Researcher: A binder must persuade a patch of greasy and charged side chains to give up its water, covering the former without leaving the latter unpaired. Here the patch belongs to a PepSY domain-containing protein from Endozoicomonas, and the binder is a nanobody.

The target sequence is: MMESKTFFFLVAMFMAFCTSSFAKPPVPVAKPLSHIIKMLEGQGYRPIVDVSMNDGLWVVEAYKGSEKRALKVNPDSGEVVSDRPDD

The starting nanobody is: QVQLVESGGGLVQAGDSLTLSCAASGRTISTYAAGWFRQHPGKEREFVASINSKGSLTYYADSVKGRFTISRDDVKNMVYLQMNSLKPEDTAVYYCAAVPRSKLRLYEEAYDYWGQGTQVTVSS

Structure prediction before any mutation:
Amino acid sequence: MMESKTFFFLVAMFMAFCTSSFAKPPVPVAKPLSHIIKMLEGQGYRPIVDVSMNDGLWVVEAYKGSEKRALKVNPDSGEVVSDRPDD
Amino acid sequence: QVQLVESGGGLVQAGDSLTLSCAASGRTISTYAAGWFRQHPGKEREFVASINSKGSLTYYADSVKGRFTISRDDVKNMVYLQMNSLKPEDTAVYYCAAVPRSKLRLYEEAYDYWGQGTQVTVSS
């Protein structure tokens, strides 16, 4: 019977070959979405319900406390430029 | 009305790569947001990755960012999770989820349809 380590190596090599070509993504001028989400959570917007992009701004639906909020966020600065009731 | 079936799980070594597939049936999911979640033994299910209906926006949990990639193929009615540089802490049951909404959905309660899960085990 073949050694299990050898068998797993062969399987892993095939999978790595199919998926291993990625370079690091370029560093954008705008903040990554993950950074924006963490900034919003730190300001008390949680949970974040949905996210989309419209007219160059992040459009975010989230709760702050029990209130549902509709946010527009500048992707470059992370500034919340609009915060309105989402009802 | 949508059924989701995950496949591609298995036993791999730390550092390996693995691609999970999620086959949707019953309806096209081209207008659906989709996501991947995972459940470690004895723990609550946790968010892994999401993609909006257009495929133009994705979001990842910090623990997988830079290693995992979510993608979709609306012609084949499929959602994928490419998992690179796997670690023992990635060992979990992985679930595909979908919802008839266009925007990214970042939490479990936002999803209507769920697969049965596929086991991924990463040995050191």

How are the designs compared?

Modeller: Both the structures and the verdicts on whether binding rises, falls or holds are computed, not measured. Numbering runs sequentially along each chain, without an antibody scheme. Each mutation is made in the nanobody, on the best design so far, called the baseline.

Researcher: What does Y59L do in CDR2?

Modeller: The starting design has no reliable pose, so Tyr59 has no assignable partners. Computed binding goes down with leucine. The smaller, nonaromatic side chain leaves the pose uncertain too, and contacts cannot explain the loss.

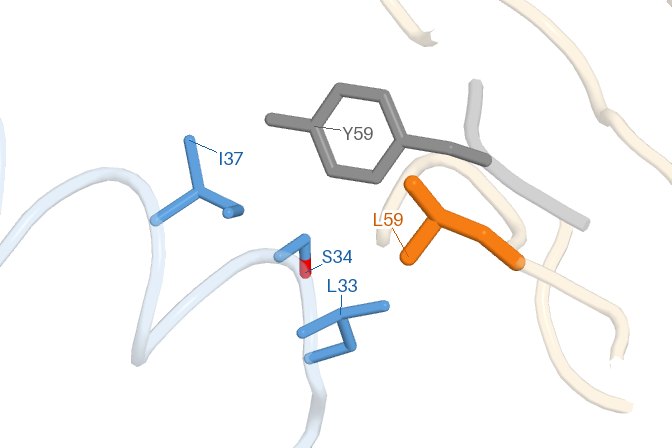
Y59L, with the old side chain in gray, the new one in orange, and target Leu33, Ser34 and Ile37 in blue. Dashes in these pictures mark polar contacts in a single prediction; the text counts only contacts that most of the models share.

Researcher: And L57F, in the same loop?

Modeller: What Leu57 touches is likewise unclear at this stage. With phenylalanine's larger ring, computed binding goes down, and no trustworthy pose emerges to suggest why.

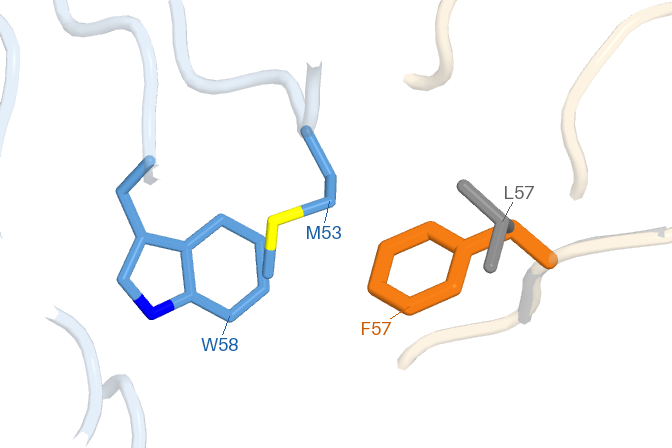
L57F near target Met53 and Trp58, with the old binder laid onto the new pose.

Researcher: What about Y59I?

Modeller: This trades Tyr59, its partners still unknown, for a side chain branched close to the backbone. Computed binding goes down and the pose stays unresolved. Both aliphatic replacements lose, so the ring or hydroxyl may matter.

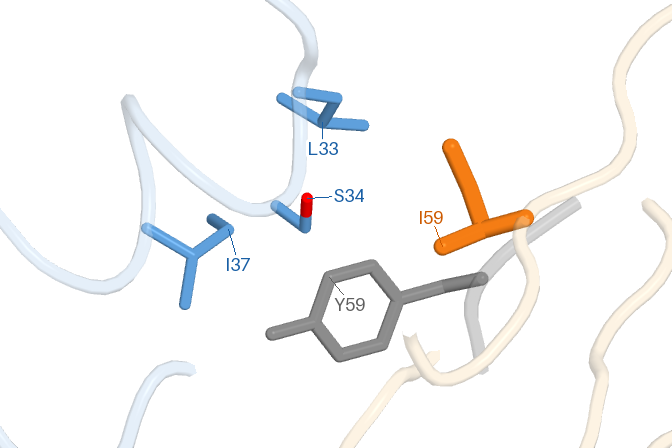
Y59I beside target Leu33, Ser34 and Ile37.

Researcher: In CDR3, how does R105S fare?

Modeller: Arg105 has no dependable contacts in the starting model. Serine makes computed binding go up, and this design becomes the baseline. Ser105 hydrogen-bonds to target Asp50, on a strand. Perhaps shedding bulk or charge helps a loop that also carries Arg101 and Lys103 to settle.

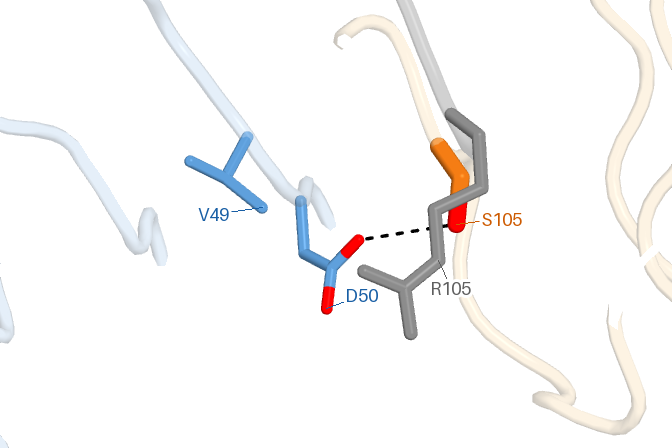
R105S with target Val49 and Asp50.

Researcher: What happens with Y107L, further along CDR3?

Modeller: Tyr107 rests against target Pro47 and Val49, where a loop leads into the strand. Computed binding goes down sharply, and the nanobody can no longer be placed with confidence. Hydrophobicity alone seems insufficient here.

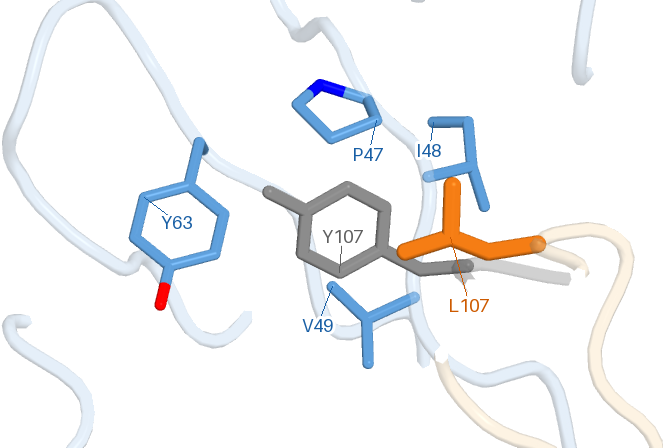
Y107L among target Pro47, Ile48, Val49 and Tyr63.

Researcher: And L57I?

Modeller: In this baseline, Leu57 lies against target Trp58. The swap sends computed binding far down, leaving no reliable pose. Isoleucine has the same atoms but branches earlier, so the fit against the indole ring probably depends on shape.

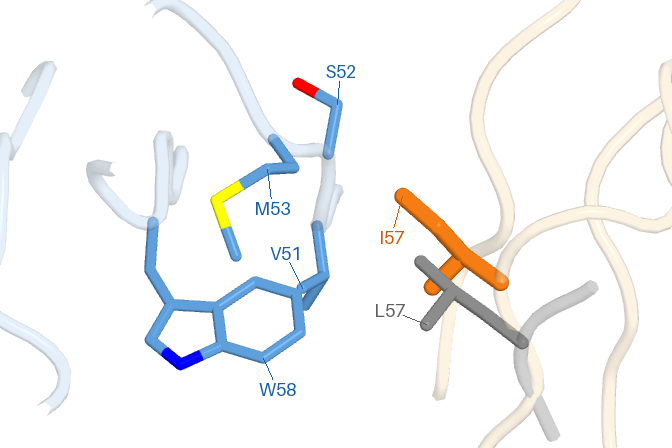
L57I with target Val51, Ser52, Met53 and Trp58.

Researcher: What does Y107F do?

Modeller: It removes the hydroxyl from the ring touching target Pro47 and Val49. Computed binding goes down steeply and the pose becomes uncertain. Tyrosine's packing contacts do not explain that sensitivity.

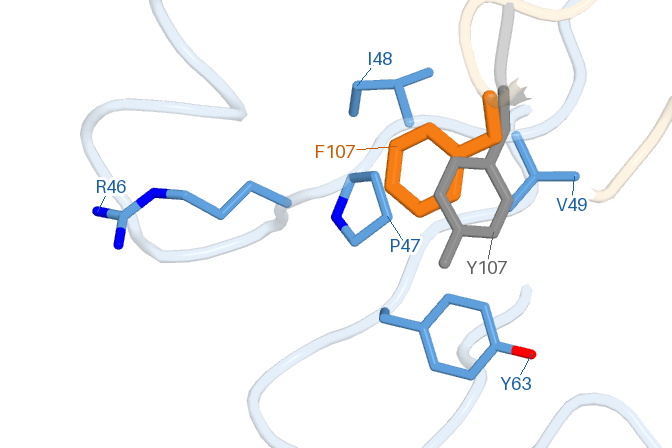
Y107F laid onto the earlier pose, near target Pro47, Val49 and Tyr63.

Researcher: How about R101S, also in CDR3?

Modeller: Arg101 forms a salt bridge with target Asp50. Computed binding goes up, so the baseline now carries R101S and R105S. Ser101 makes no lasting contact with the target. The gain may be indirect: a salt bridge need not repay the cost of desolvating and immobilizing a long, charged side chain.

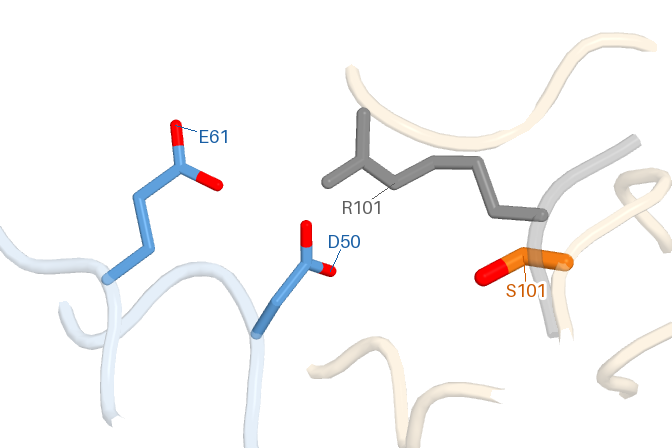
R101S with target Asp50 and Glu61.

Researcher: What does L57I do on this new background?

Modeller: Leu57 still leans on target Trp58. Once more computed binding goes down a long way, with no dependable pose. The repeat suggests that isoleucine fits poorly whether position 101 holds arginine or serine.

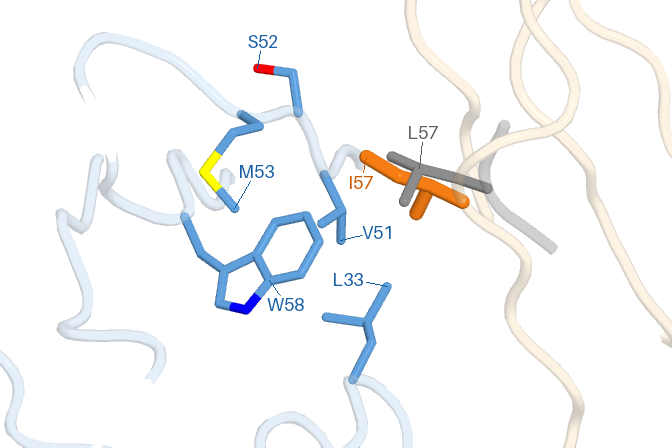
L57I near target Leu33, Val51, Met53 and Trp58.

Researcher: And L106Y in CDR3?

Modeller: Leu106 touches target Ile48, and its backbone hydrogen-bonds to that of target Val49. Tyrosine drives computed binding far down. The resulting pose is unreliable, but a bulky ring could plausibly keep the two backbones apart.

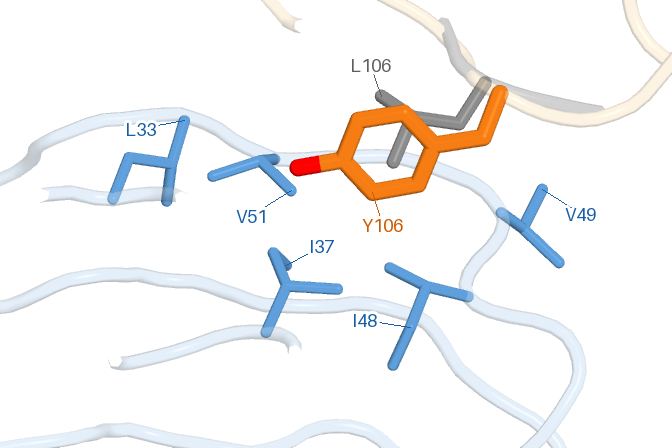
L106Y laid onto the earlier pose, near target Ile37, Ile48 and Val49.

Researcher: What about L104V, in the same loop?

Modeller: Leu104 meets target Val51 through both packing and a hydrogen bond between backbones. Computed binding goes down markedly, and no clear placement remains. Valine keeps the backbone groups, so its shorter reach or earlier branch is the likelier problem.

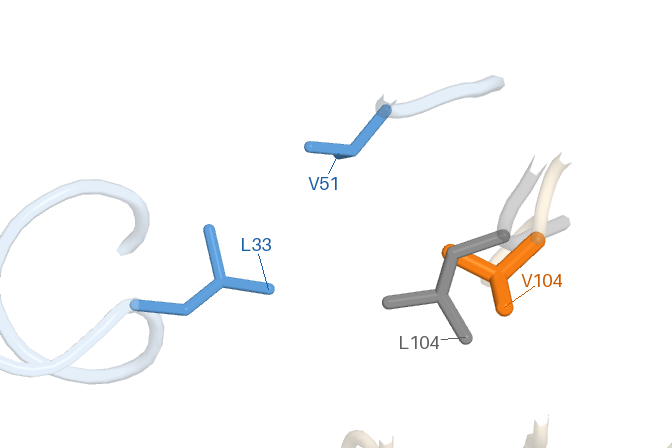
L104V laid onto the earlier pose, beside target Leu33 and Val51.

Researcher: How does L106I compare with the baseline?

Modeller: It replaces the leucine that covers target Ile48 and pairs with the backbone of target Val49. Computed binding goes down heavily, leaving the pose in doubt. With both an isomer and an aromatic residue losing, this position appears to favor leucine's particular shape.

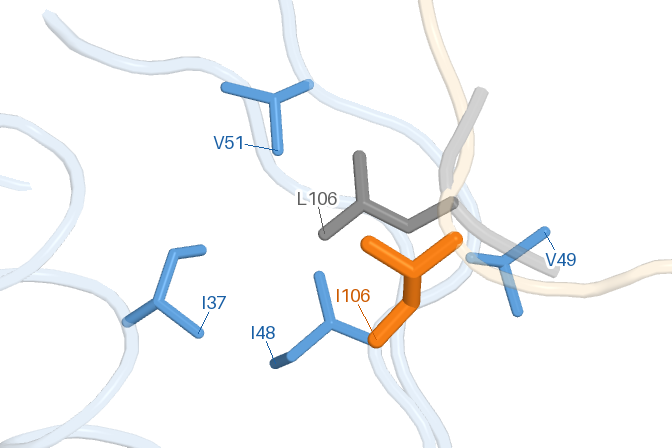
L106I laid onto the earlier pose, with target Ile37, Ile48, Val49 and Val51.

Researcher: And K103R, in CDR3?

Modeller: Lys103 lies along target Asp50 and Ser52. With arginine, computed binding goes down sharply and the model finds no convincing arrangement. The charge is retained, so the broad guanidinium group may fit badly where slender lysine sits.

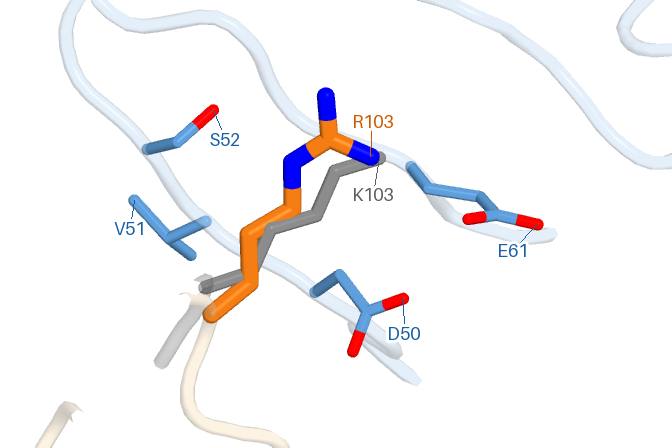
K103R laid onto the earlier pose, near target Asp50, Ser52 and Glu61.

Researcher: Back in CDR2, what does L57Y do?

Modeller: It puts a phenol in place of the leucine touching target Trp58. Computed binding goes far down, without a credible pose. Aromatic rings can stack on tryptophan, but neither tyrosine nor phenylalanine helps here, possibly for lack of room.

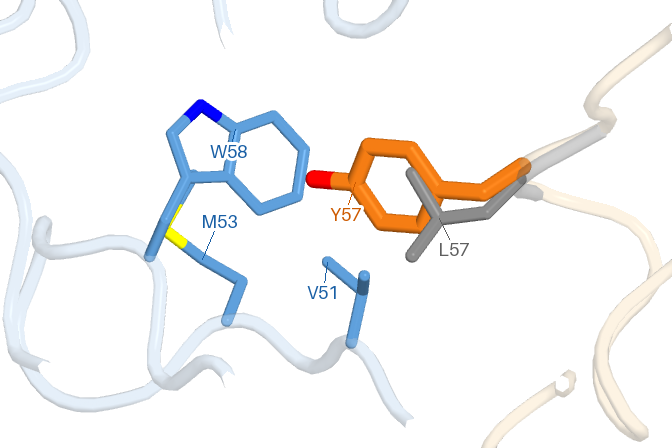
L57Y laid onto the earlier pose, with target Val51, Met53 and Trp58.

Researcher: What about Y107I?

Modeller: Tyr107 still sits on target Pro47 and Val49. Computed binding goes up, and Y107I joins the baseline. Ile107 touches the same residues. Since leucine and phenylalanine lose, the benefit may come from isoleucine's early branch, which suits extended backbones. Those designs still had Arg101, however, so the comparison is imperfect.

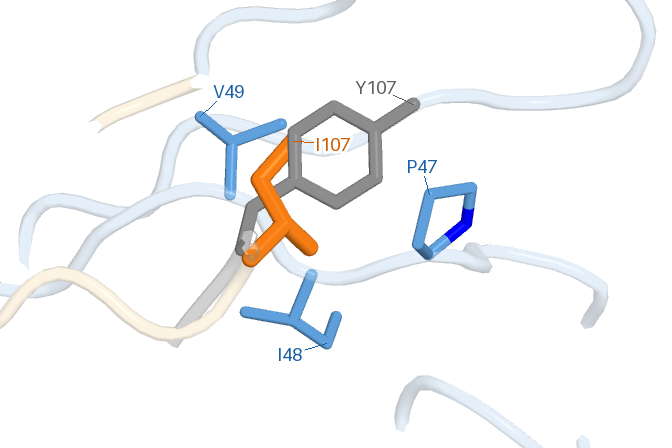
Y107I beside target Pro47, Ile48 and Val49.

Researcher: How does L104A fare?

Modeller: Leu104 nestles against target Val51 and bonds to its backbone. Trimming the side chain to a methyl takes computed binding a long way down, and the pose loses definition. As with valine, lost hydrophobic contact is a reasonable explanation.

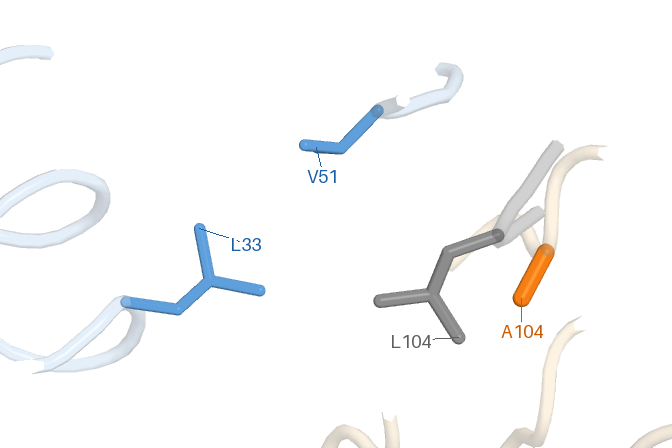
L104A laid onto the earlier pose, near target Leu33 and Val51.

Researcher: And L104M?

Modeller: The same leucine on target Val51 becomes a longer, unbranched residue. Computed binding goes down steeply, again with no secure pose. Reach alone therefore seems inadequate; all three replacements point to a need for leucine's combination of length and branching.

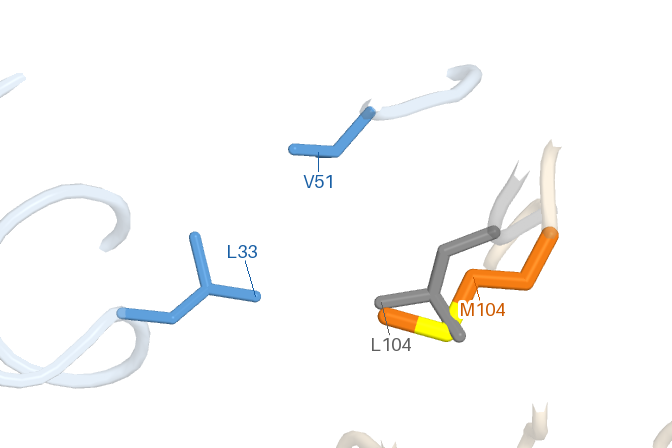
L104M laid onto the earlier pose, with target Leu33 and Val51.

Researcher: What happens with L57Q?

Modeller: Leu57 is the partner of target Trp58. Glutamine sends computed binding far down and leaves the placement unclear. Its amide may be costly to bury, although the other losses here suggest that shape matters as well as polarity.

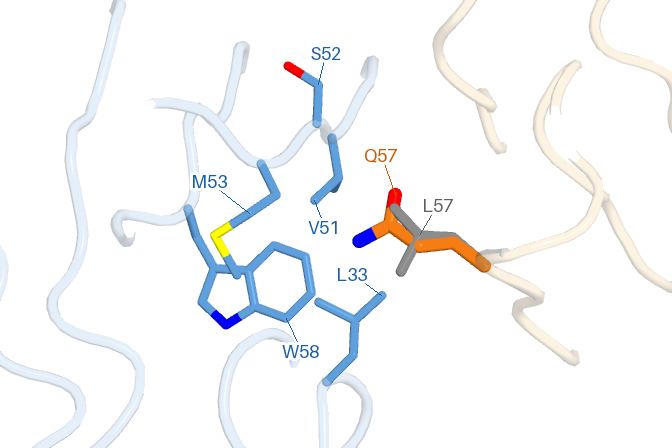
L57Q laid onto the earlier pose, near target Val51, Met53 and Trp58.

Researcher: What does S105R do, restoring the original residue?

Modeller: By now Ser105 only grazes target Val49 and Asp50. Computed binding goes up, and the mutation is kept. Arg105 forms a salt bridge with target Asp50. Serine was preferred while Arg101 was present, so the two arginines may have competed for that carboxylate. Position 107 has also changed since then and could contribute.

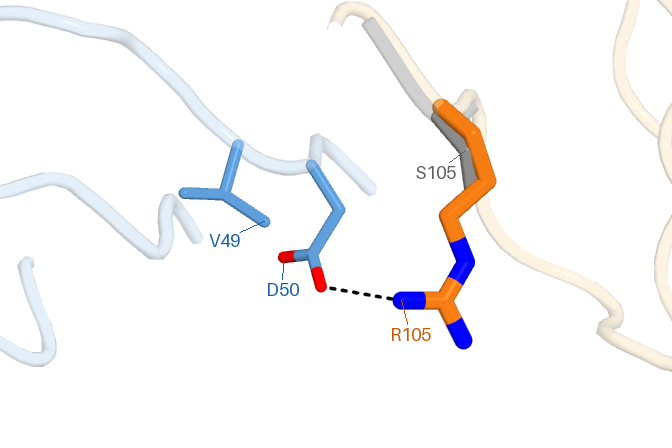
S105R with target Val49 and Asp50.

Researcher: Which design is best overall?

Modeller: The predictions favor this sequence: QVQLVESGGGLVQAGDSLTLSCAASGRTISTYAAGWFRQHPGKEREFVASINSKGSLTYYADSVKGRFTISRDDVKNMVYLQMNSLKPEDTAVYYCAAVPSSKLRLIEEAYDYWGQGTQVTVSS

It differs from the start only by R101S and Y107I, since position 105 has returned to arginine. Computed binding goes up greatly over the starting design, and the interface is now modelled with confidence.

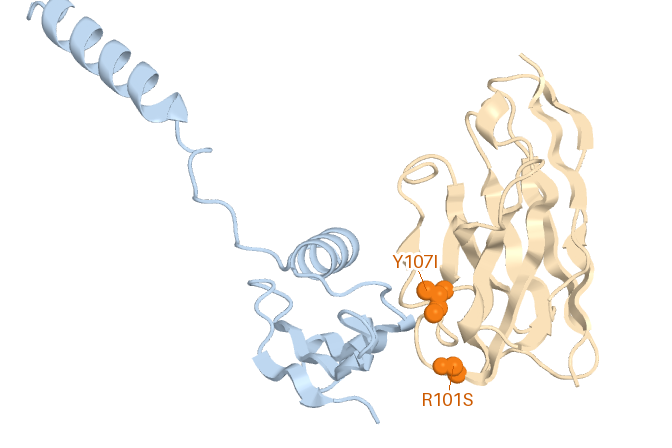
The whole final complex, with the target pale blue, the binder pale orange and the side chains changed by R101S and Y107I as orange spheres.

Researcher: So what does this target want from a binder?

Modeller: The predictions favor a CDR3 lying along the target strand, with Leu104 and Leu106 hydrogen-bonded backbone to backbone with target Val51 and Val49. Their side chains cover target Val51 and Ile48, while Ile107 rests on target Val49. Target Asp50 takes a salt bridge from Arg105, with Lys103 lying against it and target Ser52. Position 101 does better as a small, neutral serine.

Outside that loop, Leu57 meets target Trp58, and Tyr59 lies on Ser34 and Ile37 of the target helix. Framework Asp62 forms a salt bridge with target Lys38, though no mutation tests its value.

For predicted binding, keep leucine at 57, 104 and 106, tyrosine at 59 and lysine at 103. At 107, prefer isoleucine and be wary of leucine or phenylalanine. Arginines at both 101 and 105 are probably best avoided, as is the assumption that chemically similar side chains are interchangeable on this surface.